Substitutions in a minibinder against a YkgJ family protein

The target is a YkgJ family cysteine cluster protein from a Candidatus Bathyarchaeota archaeon.

Target sequence: MCSVTSLMLSTTLPIARRNELFKCKLCGWKCCSLHPEVFEEDLERIRRVSPFFKPYLSPEGKMLLMGDKGYCPFLEKGRCMIHEHKPVLCKIYPFYPVNKMLLVPFLKLPDDVEVVKHGLEEYVFFFDEECPGVGEGDQVDFDEILRIFLNAKSLRSFP

Starting binder, 80 residues: GDELKEEEREFIDELAREHGFSSSKEFLAEYKKRLEGYDDELDFLEHFFRRIASSNPDASELLELQRAFYAAVKEIPAEQ

Predicted starting complex, target first:
């Protein structure tokens, strides 16, 4: 009888390794079909160029970047019309920082996974393997990606 | 509503044994304690895996097991 945990140990997941490469291929739309969460700081930036923008409010109360047609309302003819004011999750796309302590105990990580420390916490970086830019180009600065992500999260709730 | 499949229960029981716990309840209670205060981060992780599951069968299987695991953790009663 096969162990379920042995099946999971053989899986290959899109998780960044040391020396991961990336270069945007300017495909024009892939990241805009993903409905990323919009944080309060993102909303402020977007409204500087689209003052009446209203995010979609999910049943859980999260703000999402989603339009009436099931893709981003700022995608026009293969271009992002708010490119310089992107939400944080669009800025760090295709990478997604995840606190390592939140991973389930049955996930076995490769020995060469990229890990970035922040205080006593460690982060790993999953990626969207449908992005054609992963694996080519320049070495990714994962310290910078984490900084962008964490700074945006720390500003979500202002006293 | 969040009843575990037999396969998922067996998986959690096996994990508990592999981690040196005498019961799945004790194993899950340890994780409930560790994860207190991280609801937003766990929602983000689920969102990410749902996004990639459509193109990666291993991510879809991981997402299903992750949901089962955290559902079981949530069912553990808080103790005084």
């Amino acid at each position: 009888m096969c162990s379920v945990t042995s099946l999971m140990l053989s899986t290959t997941l899109p998780i960044a390794r040391r020396n991961e490469l990336f270069k945007c291929k300017l495909c024009g739309w892939k990241c805009c079909s993903l409905h990323p969460e919009v944080f309060e700081e993102d909303l402020e930036r977007i409204r500087r160029v689209s003052p009446f923008f209203k995010p979609y409010l999910s049943p859980e109360g999260k703000m999402l970047l989603m339009g009436d047609k099931g893709y981003c309302p700022f995608l026009e003819k293969g271009r992002c019309m708010i490119h310089e004011h992107k939400p944080v999750l669009c800025k760090i796309y295709p990478f997604y920082p995840v606190n390592k302590m939140l991973l389930v105990p049955f996930l076995k990580l490769p020995d060469d996974v990229e890990v970035v420390k922040h205080g006593l916490e460690e982060y790993v970086f999953f990626f969207d393997e449908e992005c054609p830019g992963v694996g080519e180009g320049d070495q990714v600065d994962f310290d910078e990606i984490l900084r962008i992500f964490l700074n945006a999260k720390s500003l979500r709730s202002f006293p | 509503g969040d009843e575990l499949k037999e396969e998922e229960r067996e998986f959690i029981d096996e994990l508990a044994r592999e981690h040196g716990f005498s019961s799945s309840k004790e194993f899950l209670a340890e994780y409930k304690k560790r994860l207190e205060g991280y609801d937003d981060e766990l929602d983000f992780l689920e969102h990410f895996f749902r996004r990639i599951a459509s193109s990666n069968p291993d991510a879809s299987e991981l997402l299903e097991l992750q949901r089962a695991f955290y559902a079981a953790v949530k069912e553990i009663p808080a103790e005084q």

All structures and binding effects here are computed rather than measured, and they may be mistaken.

Trial 1. With L35F+F44L+A78P, binding is expected to increase greatly over the starting design. In the binder's second helix, F35 settles against target L102, which leucine only grazed. In its third helix, L44 keeps target F149 but gives up L89 and Y96. P78, in a loop, makes no lasting contact. Fuller burial of L102 may help, though the three substitutions cannot be separated. This design becomes the parent sequence.

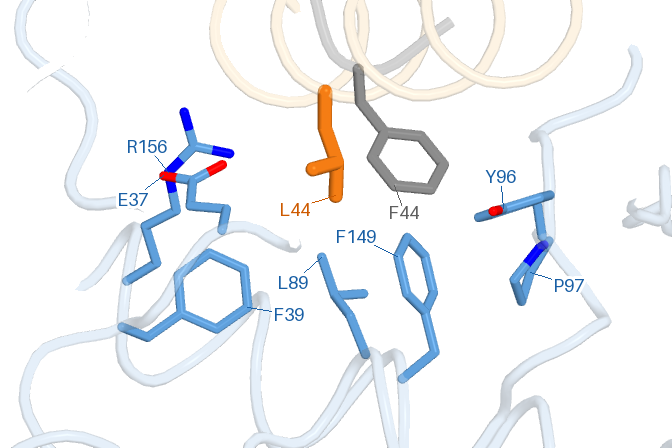
F44L near target L89, Y96 and F149, with the old side chain gray, the new one orange and target residues blue. Each close-up shows one of several predicted models, with close polar atoms joined by dashes; only those that persist from model to model count as bonds in the text.

Trial 2. L45K+Y70F against the parent sequence: predicted to be much weaker. In the third helix, K45 trades packing on target V98 for contact with L102 and a hydrogen bond to its backbone. In the fourth, F70 lacks the hydroxyl that bonded to that backbone, and it leaves target V104. Putting a charge among greasy side chains is a plausible cost. We keep the parent.

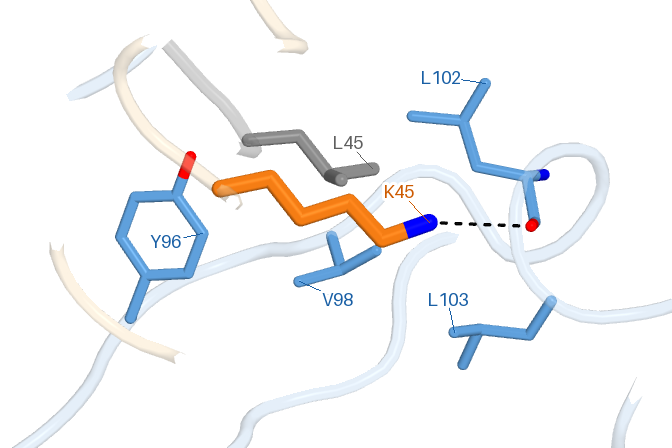
L45K beside target V98 and L102.

Trial 3. Upon E18G+F48V+Y70D, the complex is predicted to form far less readily. Glycine in the first helix loses a hydrogen bond to target S3 and packing on V4, while D70 no longer holds target L102 or V104. V48 still reaches target Y96 and adds F126. The binder shifts, and three of its other residues leave target F106, so the damage probably spreads beyond the substituted sites.

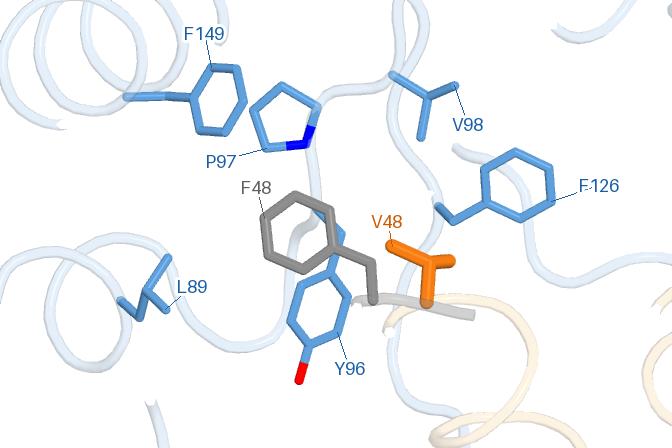
F48V near target Y96 and F126.

Trial 4. What happens with R51H+F69M is that predicted binding drops sharply. H51, in the third helix, only brushes target L34, where arginine packed. In the fourth helix, F69 covered target V104, P105 and F106, and methionine keeps just P105. Binder L62 and Q66 also lose F106. A broad ring may suit this nonpolar stretch better than a flexible chain.

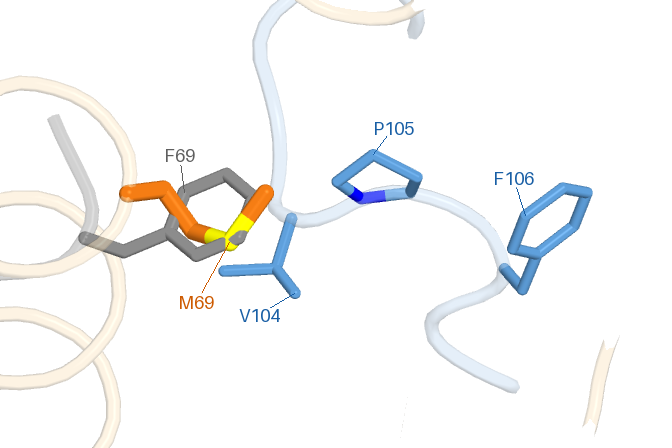
F69M beside target V104, P105 and F106.

Trial 5. For E41Y+L45H+F49A, the prediction is a much looser binder than the parent. These third-helix positions previously rested on target L102, V98 and F126, respectively. The variant cannot be placed reliably, so we have no new contacts to read. Perhaps changing size and polarity at three neighbouring sites disrupts the helix's binding face.

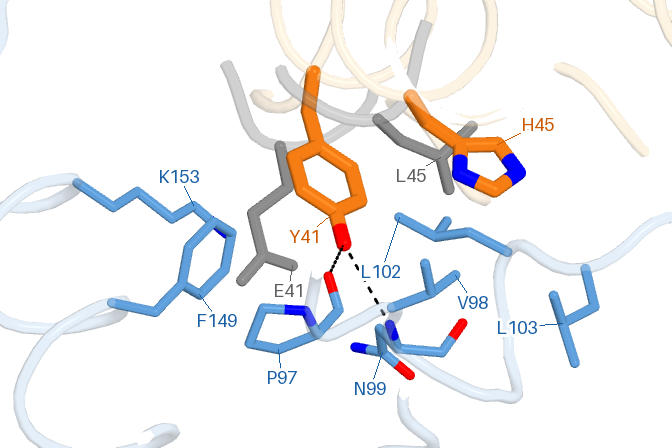
E41Y+L45H with target V98, L102 and K153.

Trial 6. Once we make F11I+Y38F+L62F, binding is expected to decrease. I11, in the first helix, loses target V4 and F106. F38, in a loop, keeps target M101 and L102 but cannot hydrogen-bond to E121. In the fourth helix, F62 adds target L9, L103 and L107 to its partners. Yet the binder moves and its Y70 lets go, suggesting that extra bulk in one place need not improve the whole fit.

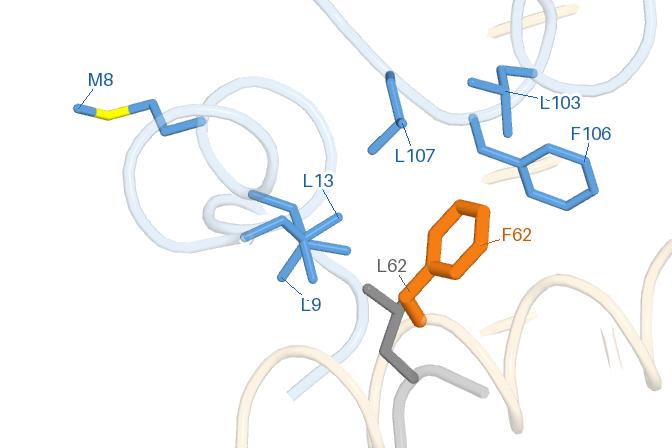
L62F among target L9, L13, L103, F106 and L107.

Trial 7. L44V+I52L+Q66M compared with the parent: weaker, by prediction. V44 no longer reaches target F149, presumably because valine is too short. L52, later in that helix, retains target P14, and M66 in the fourth helix keeps F106 but not V104. The binder's loop residues S55 and N56 also stop packing against target E130 and E129.

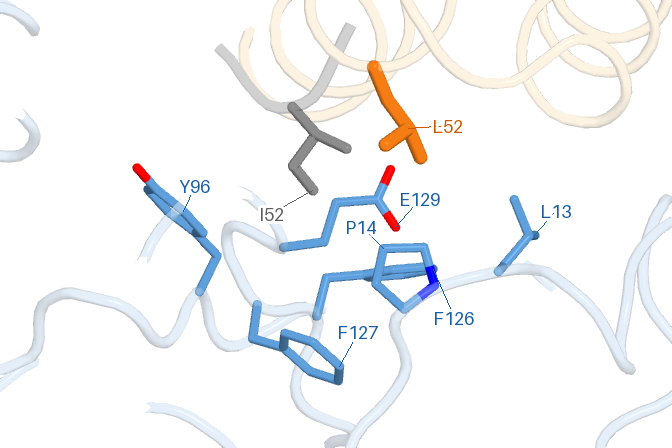
I52L near target P14 and E129.

Trial 8. Upon E14D+F35Y+L45G, the modelled complex forms less readily. The shorter D14, in the first helix, loses target V4. Y35 stays on target L102 and adds a hydrogen bond to its backbone. G45 makes a backbone hydrogen bond to target Y96 but has no side chain to cover V98. The new bonds apparently do not repay the lost packing.

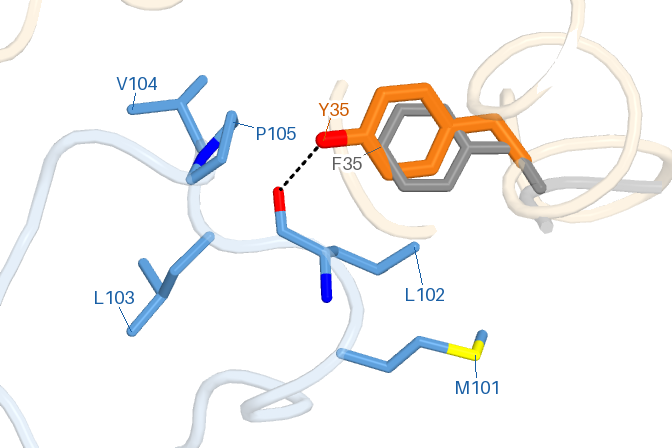
F35Y beside target M101 and L102.

Trial 9. With E18N+Y31S+F49I, predicted binding goes down. N18 loses the hydrogen bond to target S3 and scarcely meets V4. S31, in the second helix, falls short of target P105, where the tyrosine ring lay. I49 preserves contact with target F126. Binder Q66 and F69 also leave target V104, so thinner coverage around P105 may contribute.

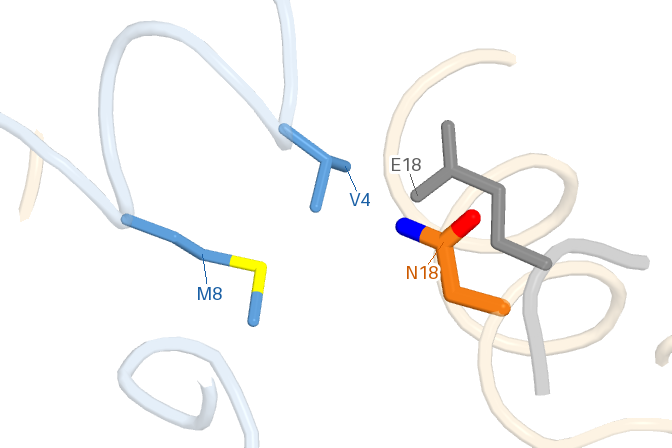
E18N near target V4 and M8, with the old binder laid onto the new pose.

Trial 10. R34W+E41K likely gives a much looser binder, according to the prediction. R34, in the second helix, lay against target M101, and E41 against L102. No dependable arrangement emerges for the variant. In the starting design, E41 formed a salt bridge with target K153, so a lysine here might be repelled. Both replacements of E41 accompany an uncertain placement, although neither is tested alone.

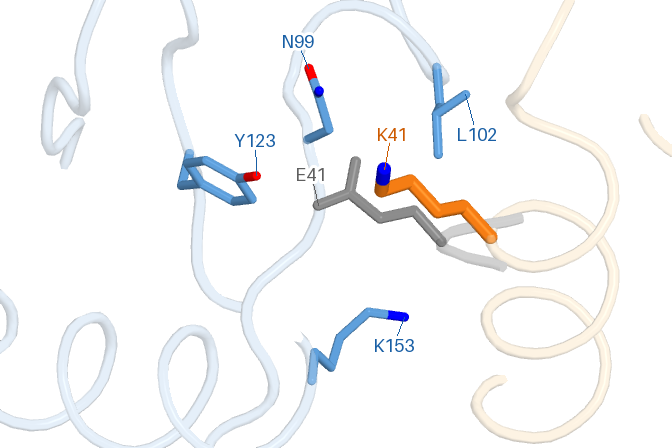
E41K with target L102, Y123 and K153.

Trial 11. Taking F11L+E14K+Y38E together, we expect binding to decrease. L11 keeps target V4 but loses F106, and K14 leaves V4. E38 gives up target M101, L102 and E121. An acid seems poorly suited to two hydrophobic neighbours and another acid. Binder L62 and Q66 come away from target F106 as well.

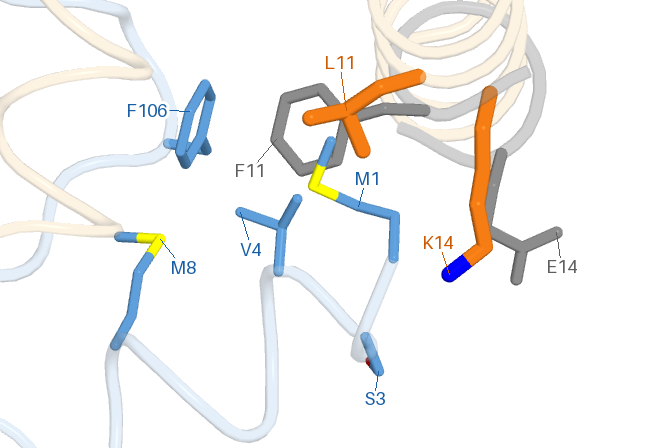
F11L+E14K near target V4 and F106.

Trial 12. L15F+F35V+F48K versus the parent: weaker in the prediction. F15, in the first helix, exchanges target P105 for V104 while keeping F106. V35 still touches target L102, and K48 still touches Y96, but the binder shifts and its L62 and Q66 lose target F106. Valine offers less surface and lysine brings charge to an aromatic patch, and either could matter.

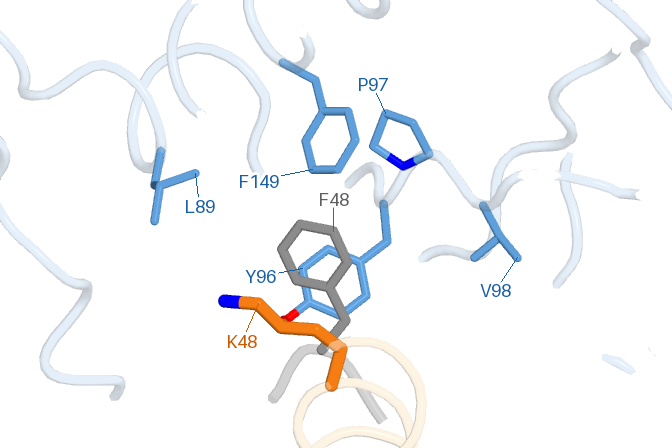
F48K near target Y96, P97 and F149.

Trial 13. Upon L42I+Q66S, the complex is predicted to form more readily. I42, in the third helix, rests on target L102 as leucine did. S66 keeps target F106 and releases V104. Elsewhere, binder L15, F35 and Y38 gain packing on target L7, M101 and E121, respectively, while a few fourth-helix contacts disappear. The smaller serine may let the binder settle differently, but the contacts offer no clear explanation. This is our new parent sequence.

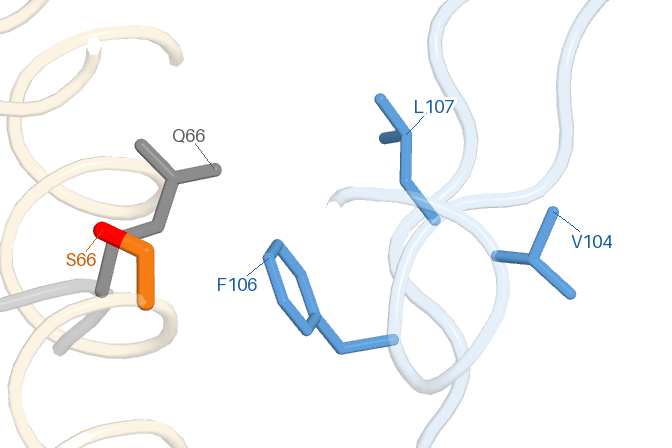
Q66S beside target V104 and F106.

Trial 14. What Y31L+I52N+A59R does to computed binding is lower it. L31 retains target P105. R59, in the fourth helix, goes well beyond alanine's light touch on target L13, adding P14, a backbone hydrogen bond to T12 and a salt bridge with E129. But polar N52 abandons target P14, Y96 and F126, and the binder shifts. Losing that hydrophobic contact may outweigh the arginine's gains, so the parent stays.

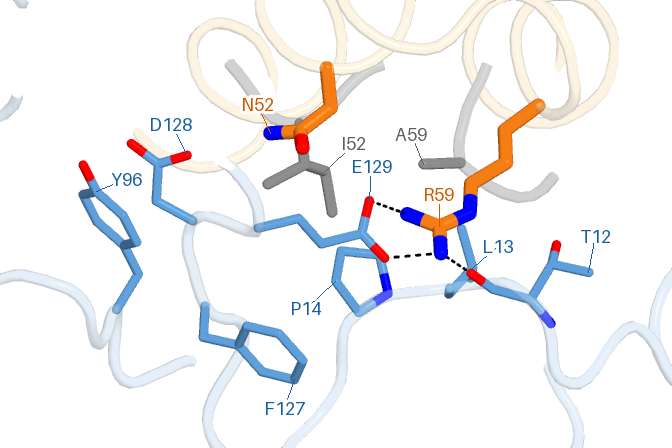
I52N+A59R near target T12, L13, P14, Y96 and E129.

Trial 15. Y38M+Y70F is predicted to bind about as well as the parent, which we retain. M38 loses the hydrogen bond to target E121 but keeps M101 and L102 and adds N99. F70 packs against target L102 and F106 without the backbone hydrogen bond. Both hydroxyls therefore seem dispensable here. That casts more suspicion on L45K in trial 2, though the parent then was different.

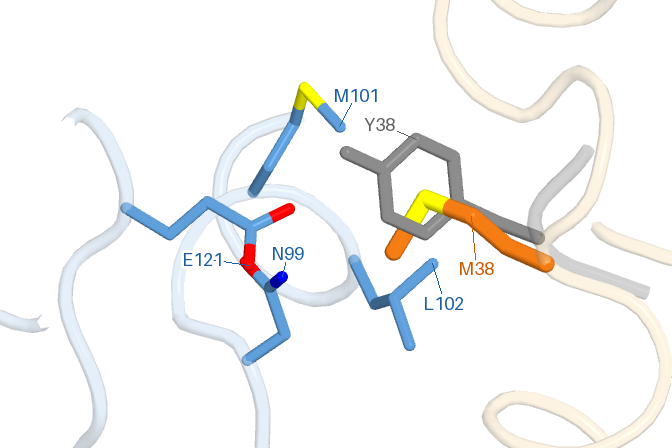
Y38M beside target N99, M101, L102 and E121.

Trial 16. Once F35D+D58L+L65F is introduced, binding is expected to fall steeply. D35 loses target M101 and L102, a poor setting for a charge. In the fourth helix, L58 swaps a hydrogen bond to target T12 for packing on C2 and L13, and F65 moves from target M8 to M1 and L7. The binder shifts, and these new contacts seem unable to compensate.

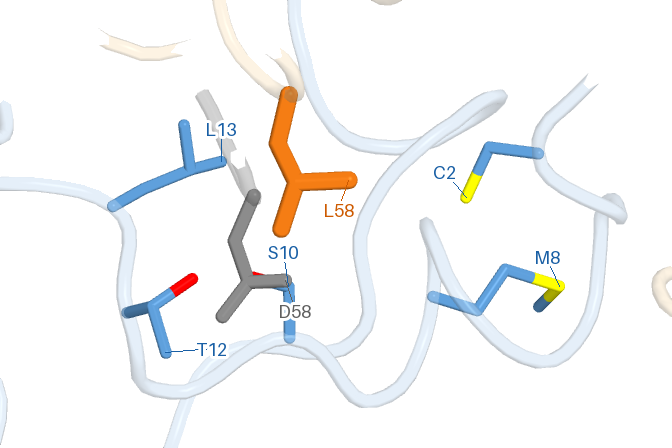
D58L near target C2, T12 and L13.

Trial 17. L15M+D58E against the parent: about equivalent in predicted binding. M15 keeps target F106 but loses S6 and L7. E58 preserves the hydrogen bond to target T12 and adds packing on L13. These conservative substitutions may each be tolerated, or their effects may cancel. The parent stands.

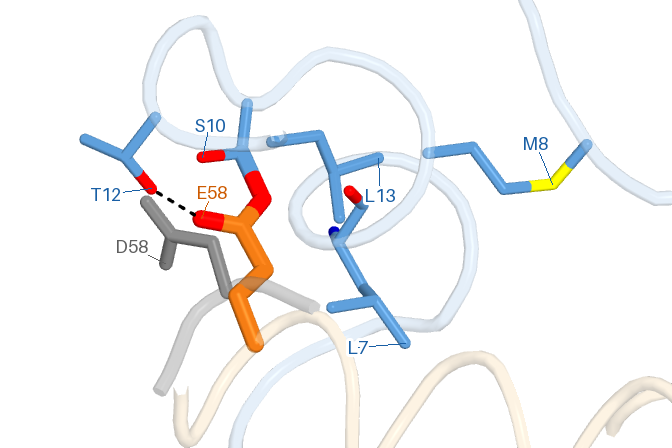
D58E beside target T12 and L13.

The best design overall comes from trial 13. It carries L35F+L42I+F44L+Q66S+A78P and is predicted to bind far better than the starting design, with a confidently modelled interface.

Final binder: GDELKEEEREFIDELAREHGFSSSKEFLAEYKKRFEGYDDEIDLLEHFFRRIASSNPDASELLELSRAFYAAVKEIPPEQ

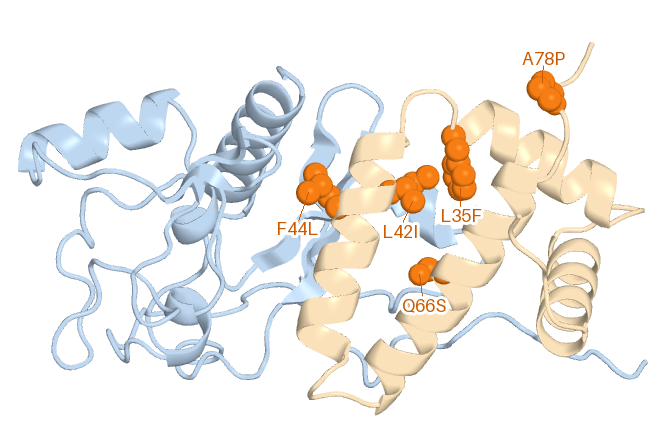
The whole final complex, with the target pale blue, the binder pale orange and side chains that differ from the start as orange spheres.

So what does this target want? Substitutions always came in groups, so the preferences are inferences, but the predictions favor broad hydrophobic coverage. Binder F35, I42 and a tyrosine or methionine at 38 surround target L102. Along the third helix, L44 meets target F149, L45 meets V98, and F48, F49 and I52 cover the patch around Y96 and F126. Binder L15, Y31, L62, F69 and an aromatic residue at 70 cover target P105 and F106, with a small serine fitting at 66.

Around that core, the predictions favor keeping glutamate at binder position 41 near target K153, an acid at 58 for target T12, and F11, E14 and E18 against the target's N-terminal loop. They disfavor charges at binder positions 35, 38, 45 and 48, polar residues at 52, very short side chains at 31, 44 and 45, and new hydrogen bonds or salt bridges gained at the expense of hydrophobic packing.